A methionine in a loop of LSm3, the U6 snRNA-associated Sm-like protein, stands out in this binding site, alongside a leucine-rich helix and a hydrophobic stretch of strand. The binder is an antibody Fv. Every structure and effect on binding here is a computed guess, presumably reasonable but never measured.

Target sequence: MGDKSNGNQERGQIAQPLDLVRLSLDERIYVKMRGDRELRGVLHAYDQHMNMILGEVEEIATIVDLDSPNPDQVQKVSRNIDMMYVRGDGVILVSPPMKA

Starting design: VH: EVQLVESGPALVKPTQTLTLTCSFSGFSLSTSGVWVSWIRQPPGKALEWLALILFSSRSDYITYSSSLKTRLTISKDTSKSQVVLTMTNMDPVDTATYYCARLMILYDNLSLTVDLWGRGTLVTVSS VL: QPVLTQPPSASGTPGQRVTISCSGSSSNIGSFDVSWYQQVPGTAPKLLIYGNNKRPSGVPDRFSGSKSATSASLAISGLQSEDEADYYCAANDDSEHLVEVFGGGTKLTVL

Predicted starting complex, target first:
């Protein structure tokens, strides 16, 4: 009969920081990049340097409209990418998606 | 937009079990992972972390505040898009506002941080 | 007993710069990023600073964070009356299963 408190040992505790990234494998995730780029995609792989391979990616970039006289005009443009390599040093944060 | 809403009883008697629900709008737990903490704040006092659940298709990771772990159970109900906290043997010192909160991973040091707080629900424990 | 130590109060007058300290250990601030939460009385906390020194969208640049060794600091320049709130530092902690531990909070009064 297993002790309820011992069940965590059998389910793979967070033993090191990279285990947080491992939890996201095969999940659709939100990735905030440096330079006002945002990605939503499925995490297929990562390495010890925290680089990622994302699939089914929606990329959203924030662009300032320099032709507009209104400096508050900011546009978001999106594109879809089947597979994308993401350098870990360009990532600020990872979270569950903000929307589907 | 994603929102977190706590629900549960406003009044609980000593020794009873508290059940709190964190409901998500804007996505479904059956199709998305969940990274959620429960945090409480007694009136006029500091924030205290209680429990978390990191749910994914591969595994669930659950952990509890070491001082309260014998009284706490956190779980998910994917069919209702909810996370549930149960706390047994309530006492007047457990009177607090209870928050659910969404977590994110900060990539520099792989830290977990709250990016979104629910509005909170006050639970009073008294006869 | 909060794991992270903050002064219980701080004060300043409008336009001044105020700093709030946060002291921890190698198991938390020394190993992980620091976050700061602002809690206006009667409301839920909100994320003010993450990743030691980054601001979420909508947080004015007069709020800044820094970290050195096992201590962190929140600075508020150009103090305004609406900055009157409780401020909490937080960081992950190895001994608490990589979850955030909180400071005791600092009540900021704008005189």

Binder residues are marked heavy or light, and all others belong to the target. Numbering runs sequentially along each chain and follows no antibody scheme.

At the start, heavy CDR3 pairs its backbone with target Ile92 and Val94 and reaches Met50, while heavy CDR2 meets Leu23 and Glu27. Each round is compared with the baseline, the best design so far.

## Round 1: heavy 34 and 59

Problem: Say plainly whether glycine in place of heavy Val34, with lysine in place of heavy Ser59, helps or harms binding.

Solution: It helps, by prediction, and both substitutions enter the baseline. Heavy Ser59 only grazes Leu23, whereas the lysine forms a salt bridge with Glu10. The glycine brushes Pro96, where valine has no steady contact, and the pose shifts. Charge pairing or a freer loop could be responsible.

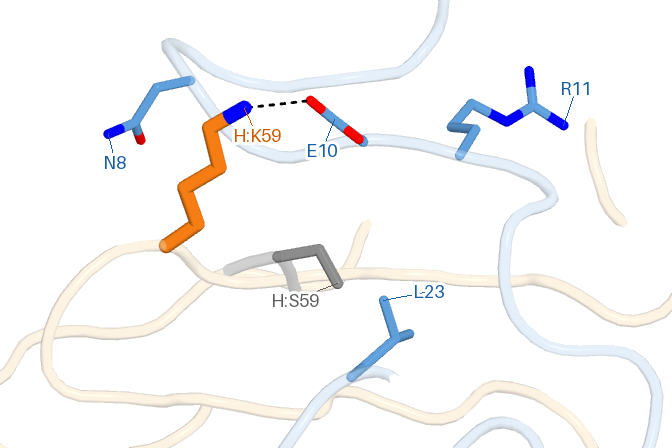
Lysine (orange) in place of heavy Ser59 (gray), with target Asn8, Glu10, Arg11 and Leu23 in blue. Here and below, any dashes link polar atoms that lie close in one sampled model; the discussion ignores those that don't recur across predictions.

## Round 2: heavy 60 and 61

Problem: Would arginine in place of heavy Asp60 and glutamine in place of heavy Tyr61 be worth keeping?

Solution: No, predicted binding declines sharply. The old pair contacts Glu10, Ile14 and Leu23; in a shifted pose, the new pair meets Asp82 and Glu56 instead. These polar contacts probably cannot replace the aromatic ring's packing.

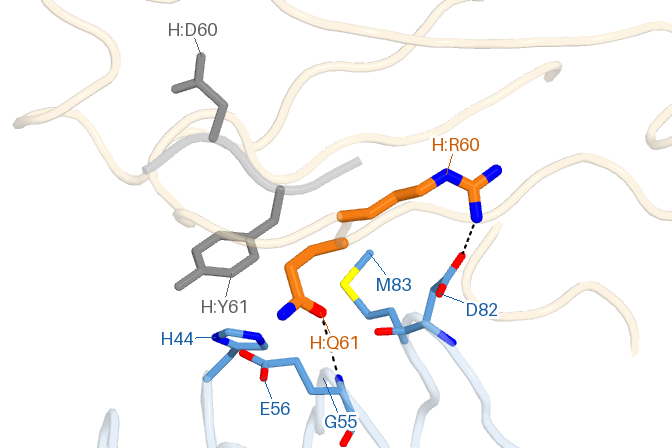
Heavy Arg60 and Gln61 near target Gly55, Glu56 and Asp82, with the old binder laid onto the new pose.

## Round 3: heavy 112 and light 99

Problem: Valine in place of heavy Leu112, with isoleucine in place of light Val99, makes a better binder. Agree or disagree?

Solution: Disagree; it is predicted to bind far worse. Heavy 112 still touches Pro17, and light 99 has no steady contact either way. Elsewhere, heavy Ser56 and heavy Arg58 lose their bonds to Glu27, suggesting an indirect effect.

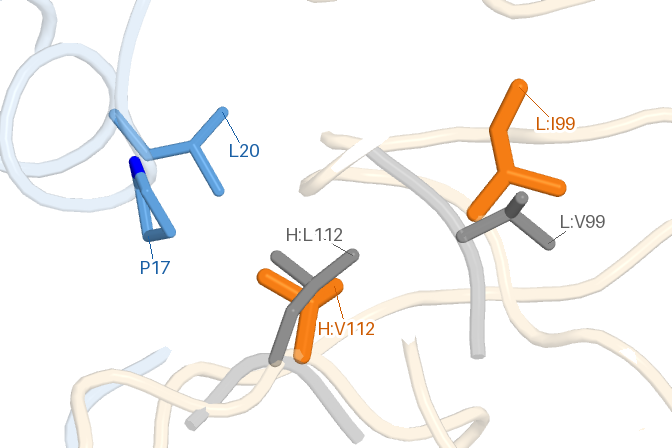
Heavy Val112 and light Ile99, with target Pro17 and Leu20.

## Round 4: heavy 34 and 58

Problem: What are isoleucine in place of heavy Gly34 and valine in place of heavy Arg58 likely to do?

Solution: They greatly diminish modelled binding. The arginine's salt bridge with Glu27 and hydrogen bond to the Leu25 backbone vanish, neither newcomer makes steady contact, and the pose is different. Lost charge pairing or added bulk at heavy 34 may be the cause.

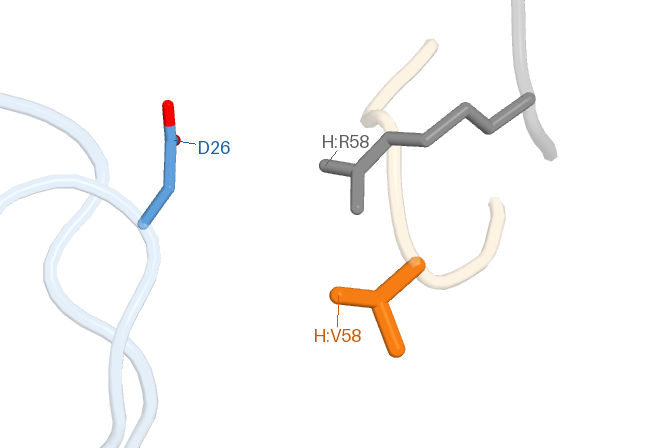
Valine in place of heavy Arg58 near target Asp26, with the old binder laid onto the new pose.

## Round 5: light 50

Problem: Does methionine in place of light Tyr50 give a tighter hold?

Solution: Seemingly not; the predicted grip is far looser. The tyrosine rests against Leu93, and a flexible methionine may be a poor substitute for its flat ring. The variant cannot be placed reliably, so its contacts are unknown.

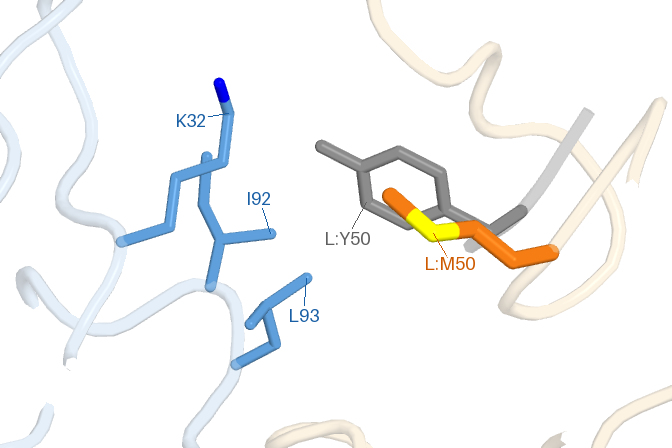
Methionine in place of light Tyr50, with target Lys32, Ile92 and Leu93.

## Round 6: heavy 106 and 107

Problem: Do aspartate in place of heavy Leu106 and leucine in place of heavy Tyr107 help or harm?

Solution: They harm predicted binding severely. In the baseline, heavy Leu106 covers Leu93, and the tyrosine lies against Met50, Gly88, Asp89, Val91 and Ile92. No trustworthy pose emerges for the variant, plausibly because a charge is costly on this hydrophobic surface.

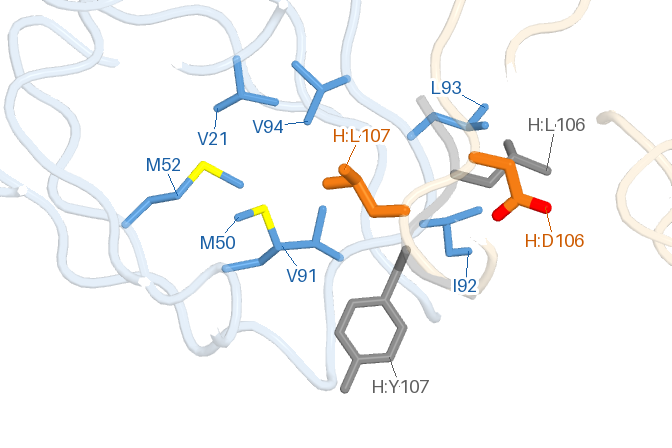
Heavy Asp106 and Leu107, with target Met50, Val91, Ile92 and Leu93.

## Round 7: light 97

Problem: If arginine in place of light His97 were adopted, would it be worth keeping?

Solution: Yes, predicted binding improves, and it joins the baseline. Contact moves from Gln16 to Pro17, at the start of the helix. No salt bridge appears, so the arginine's reach may matter more than its charge.

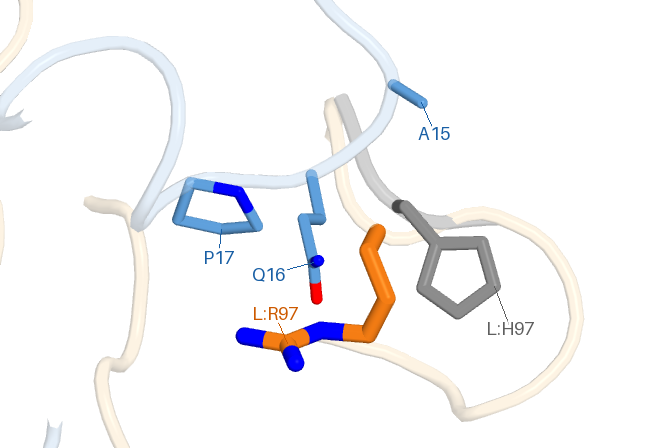
Arginine in place of light His97, with target Ala15, Gln16 and Pro17.

## Round 8: light 99

Problem: Isoleucine in place of light Val99, alone, beats the baseline. Agree or disagree?

Solution: Disagree; computed binding is far worse. Neither residue touches the target steadily, so direct contacts offer no explanation, although heavy Arg58 again loses its bridge to Glu27. This substitution could also account for round 3.

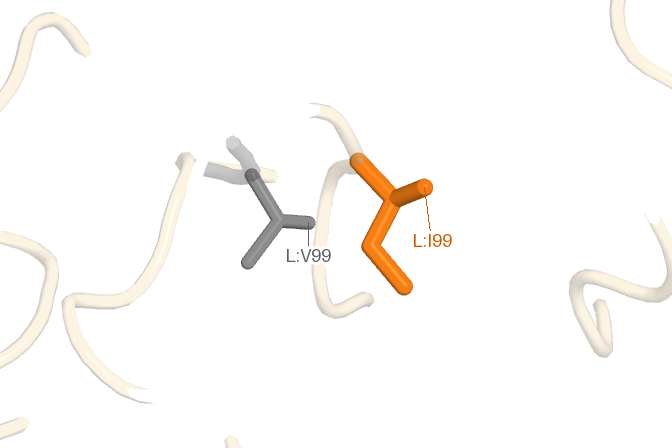
Isoleucine in place of light Val99, with no target residue near enough to draw.

## Round 9: heavy 35 and 102

Problem: What is the likely effect of glutamine in place of heavy Trp35 and methionine in place of heavy Arg102?

Solution: Much weaker binding is expected. The tryptophan spans Leu20, Val94, Ser95 and Pro96 and hydrogen-bonds to Ser24; glutamine merely skims Ser95 and Pro96 in a shifted pose. Methionine meets Met98 more fully than arginine does, but apparently cannot make up for the missing ring.

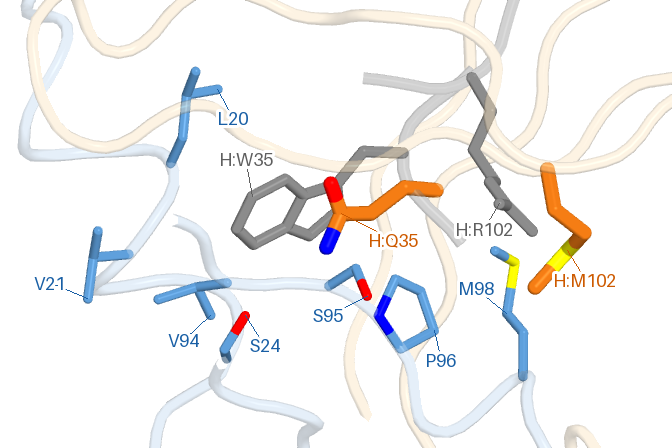
Heavy Gln35 and Met102, with target Leu20, Ser24, Val94, Pro96 and Met98.

## Round 10: heavy 107 and light 97

Problem: With leucine in place of heavy Tyr107 and proline in place of light Arg97, does the binder hold on more tightly?

Solution: Seemingly not; its modelled grip loosens greatly. Leucine keeps Met50 and the backbone bond to Ile92 but gives up Gly88 and Asp89. Proline loses Pro17 and only grazes Ile14. Either loss could contribute.

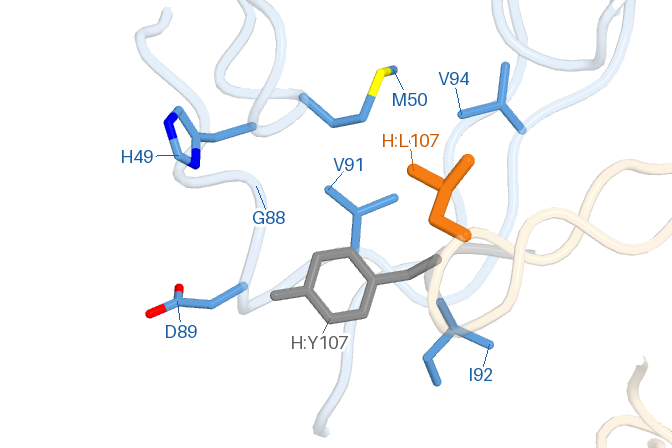
Leucine in place of heavy Tyr107, with target Met50, Gly88, Asp89 and Ile92.

## Round 11: heavy 58 and 107

Problem: Say plainly whether lysine in place of heavy Arg58, with leucine in place of heavy Tyr107, helps or harms.

Solution: It harms predicted binding. Lysine pairs with Asp26 instead of Glu27 and lacks the arginine's hydrogen bond to the Leu25 backbone. Leucine again loses Gly88 and Asp89, while reaching Leu93 and Val94. The two effects cannot be separated.

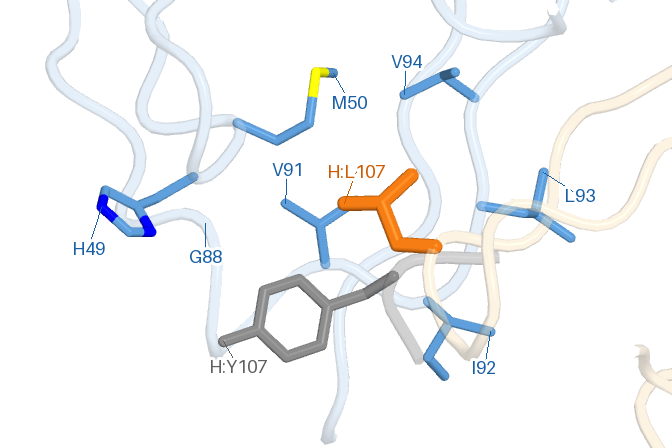
Leucine in place of heavy Tyr107, with target Met50, Val91, Leu93 and Val94.

## Round 12: heavy 106 and 112

Problem: Would glycine in place of heavy Leu106 and histidine in place of heavy Leu112 be worth adopting?

Solution: No, predicted binding falls steeply. The leucines sit against Leu93 and Pro17 respectively, and without them the pose is uncertain. Removing one nonpolar side chain and making the other polar probably strips away useful packing.

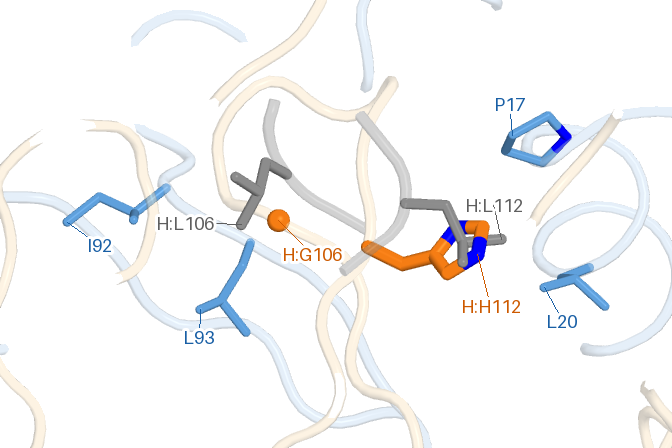
Heavy Gly106 and His112 laid onto the earlier design's pose, with target Pro17, Leu20, Ile92 and Leu93.

## Round 13: heavy 57 and 107

Problem: Asparagine in place of heavy Ser57, with valine in place of heavy Tyr107, beats the baseline. Agree or disagree?

Solution: Agree, it is predicted to bind better, and both are carried forward. Asparagine drops the serine's hydrogen bond to Glu27. Valine keeps Met50, Val91 and the Ile92 backbone bond and adds Leu93, while heavy Asp108 gains a salt bridge with Arg34. Like leucine, valine forgoes Gly88 and Asp89, so those contacts look dispensable. Its beta-branched shape may suit strand pairing, though neither substitution is tested alone.

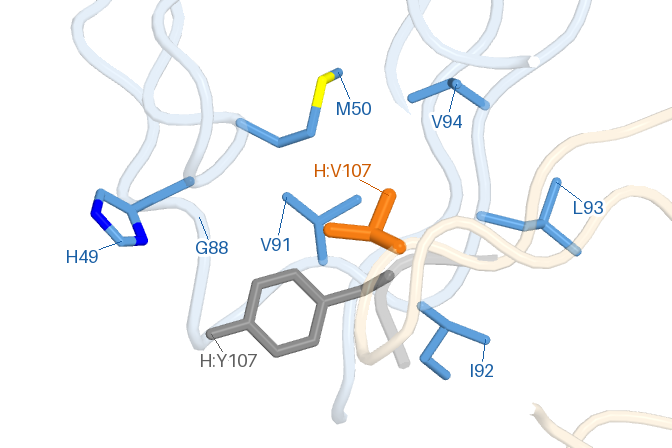
Valine in place of heavy Tyr107, with target Met50, Val91, Ile92 and Leu93.

## Round 14: heavy 52

Problem: What is tyrosine in place of heavy Leu52 likely to do?

Solution: It is expected to diminish binding greatly. Leucine nestles against Leu20, whereas tyrosine only brushes Ile14. The pose shifts and heavy Ser56 loses its bond to Glu27, suggesting that the ring does not fit.

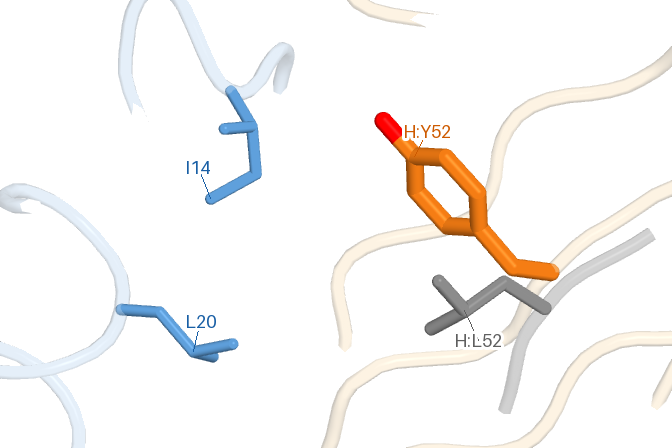
Tyrosine in place of heavy Leu52, with target Ile14 and Leu20.

## Round 15: heavy 52 and 61

Problem: Do valine in place of heavy Leu52 and phenylalanine in place of heavy Tyr61 tighten the hold?

Solution: Seemingly not; the computed hold is far weaker. Valine loses Leu20, though phenylalanine keeps Leu23 and adds Asn8, Ala15 and Asp19. Together with round 14, this suggests that leucine's size suits heavy 52.

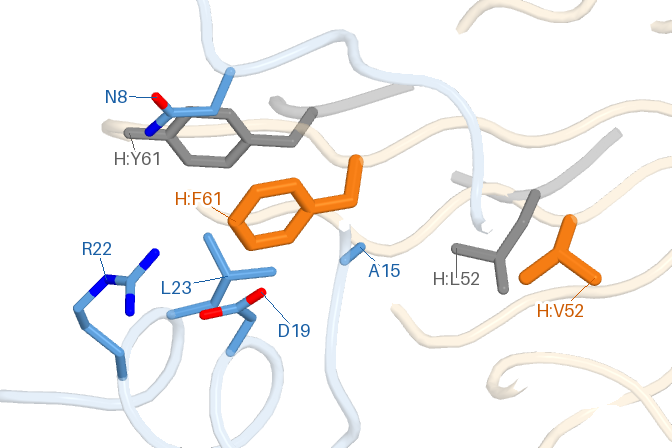
Heavy Val52 and Phe61 with target Asn8, Ala15, Asp19 and Leu23, the old binder laid onto the new pose.

## What the predictions favor

The best design comes from round 13 and is predicted to bind far better than the start. It carries heavy Gly34, heavy Asn57, heavy Lys59, heavy Val107 and light Arg97.

Final design: VH: EVQLVESGPALVKPTQTLTLTCSFSGFSLSTSGGWVSWIRQPPGKALEWLALILFSNRKDYITYSSSLKTRLTISKDTSKSQVVLTMTNMDPVDTATYYCARLMILVDNLSLTVDLWGRGTLVTVSS VL: QPVLTQPPSASGTPGQRVTISCSGSSSNIGSFDVSWYQQVPGTAPKLLIYGNNKRPSGVPDRFSGSKSATSASLAISGLQSEDEADYYCAANDDSERLVEVFGGGTKLTVL

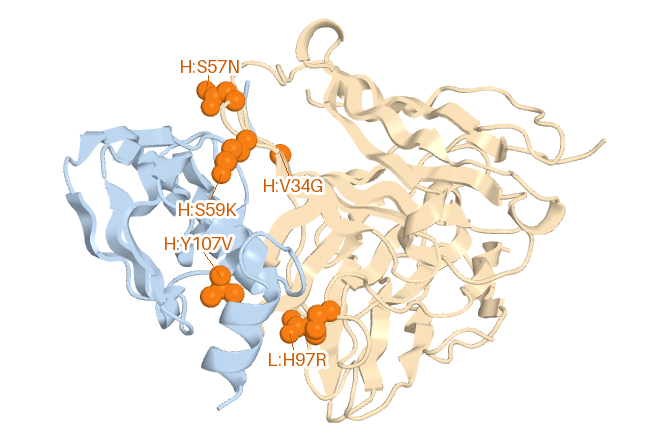
The final complex, with the target pale blue, the binder pale orange and side chains that differ from the start as orange spheres.

The predictions favor a nonpolar heavy CDR3 along the target strand. Heavy Ile105 and heavy Val107 make backbone bonds to Val94 and Ile92, the valine touches Met50, and heavy Leu106 and light Tyr50 cover Leu93. Target Leu20 appears to want a broad ring at heavy 35 and a leucine at heavy 52.

Around this core, they favor arginine at heavy 58 for Glu27, aspartate at heavy 108 for Arg34, and a long arginine at light 97 against Pro17. Glycine at heavy 34 and lysine at heavy 59 help as a pair, though neither makes a steady contact in the final model.

They argue most directly against methionine at light 50, tyrosine at heavy 52 and isoleucine at light 99, even though the last has no steady target contact. On the weaker evidence of paired substitutions, they also discourage leucine at heavy 107, aspartate or glycine at heavy 106, and glutamine at heavy 35 or 61.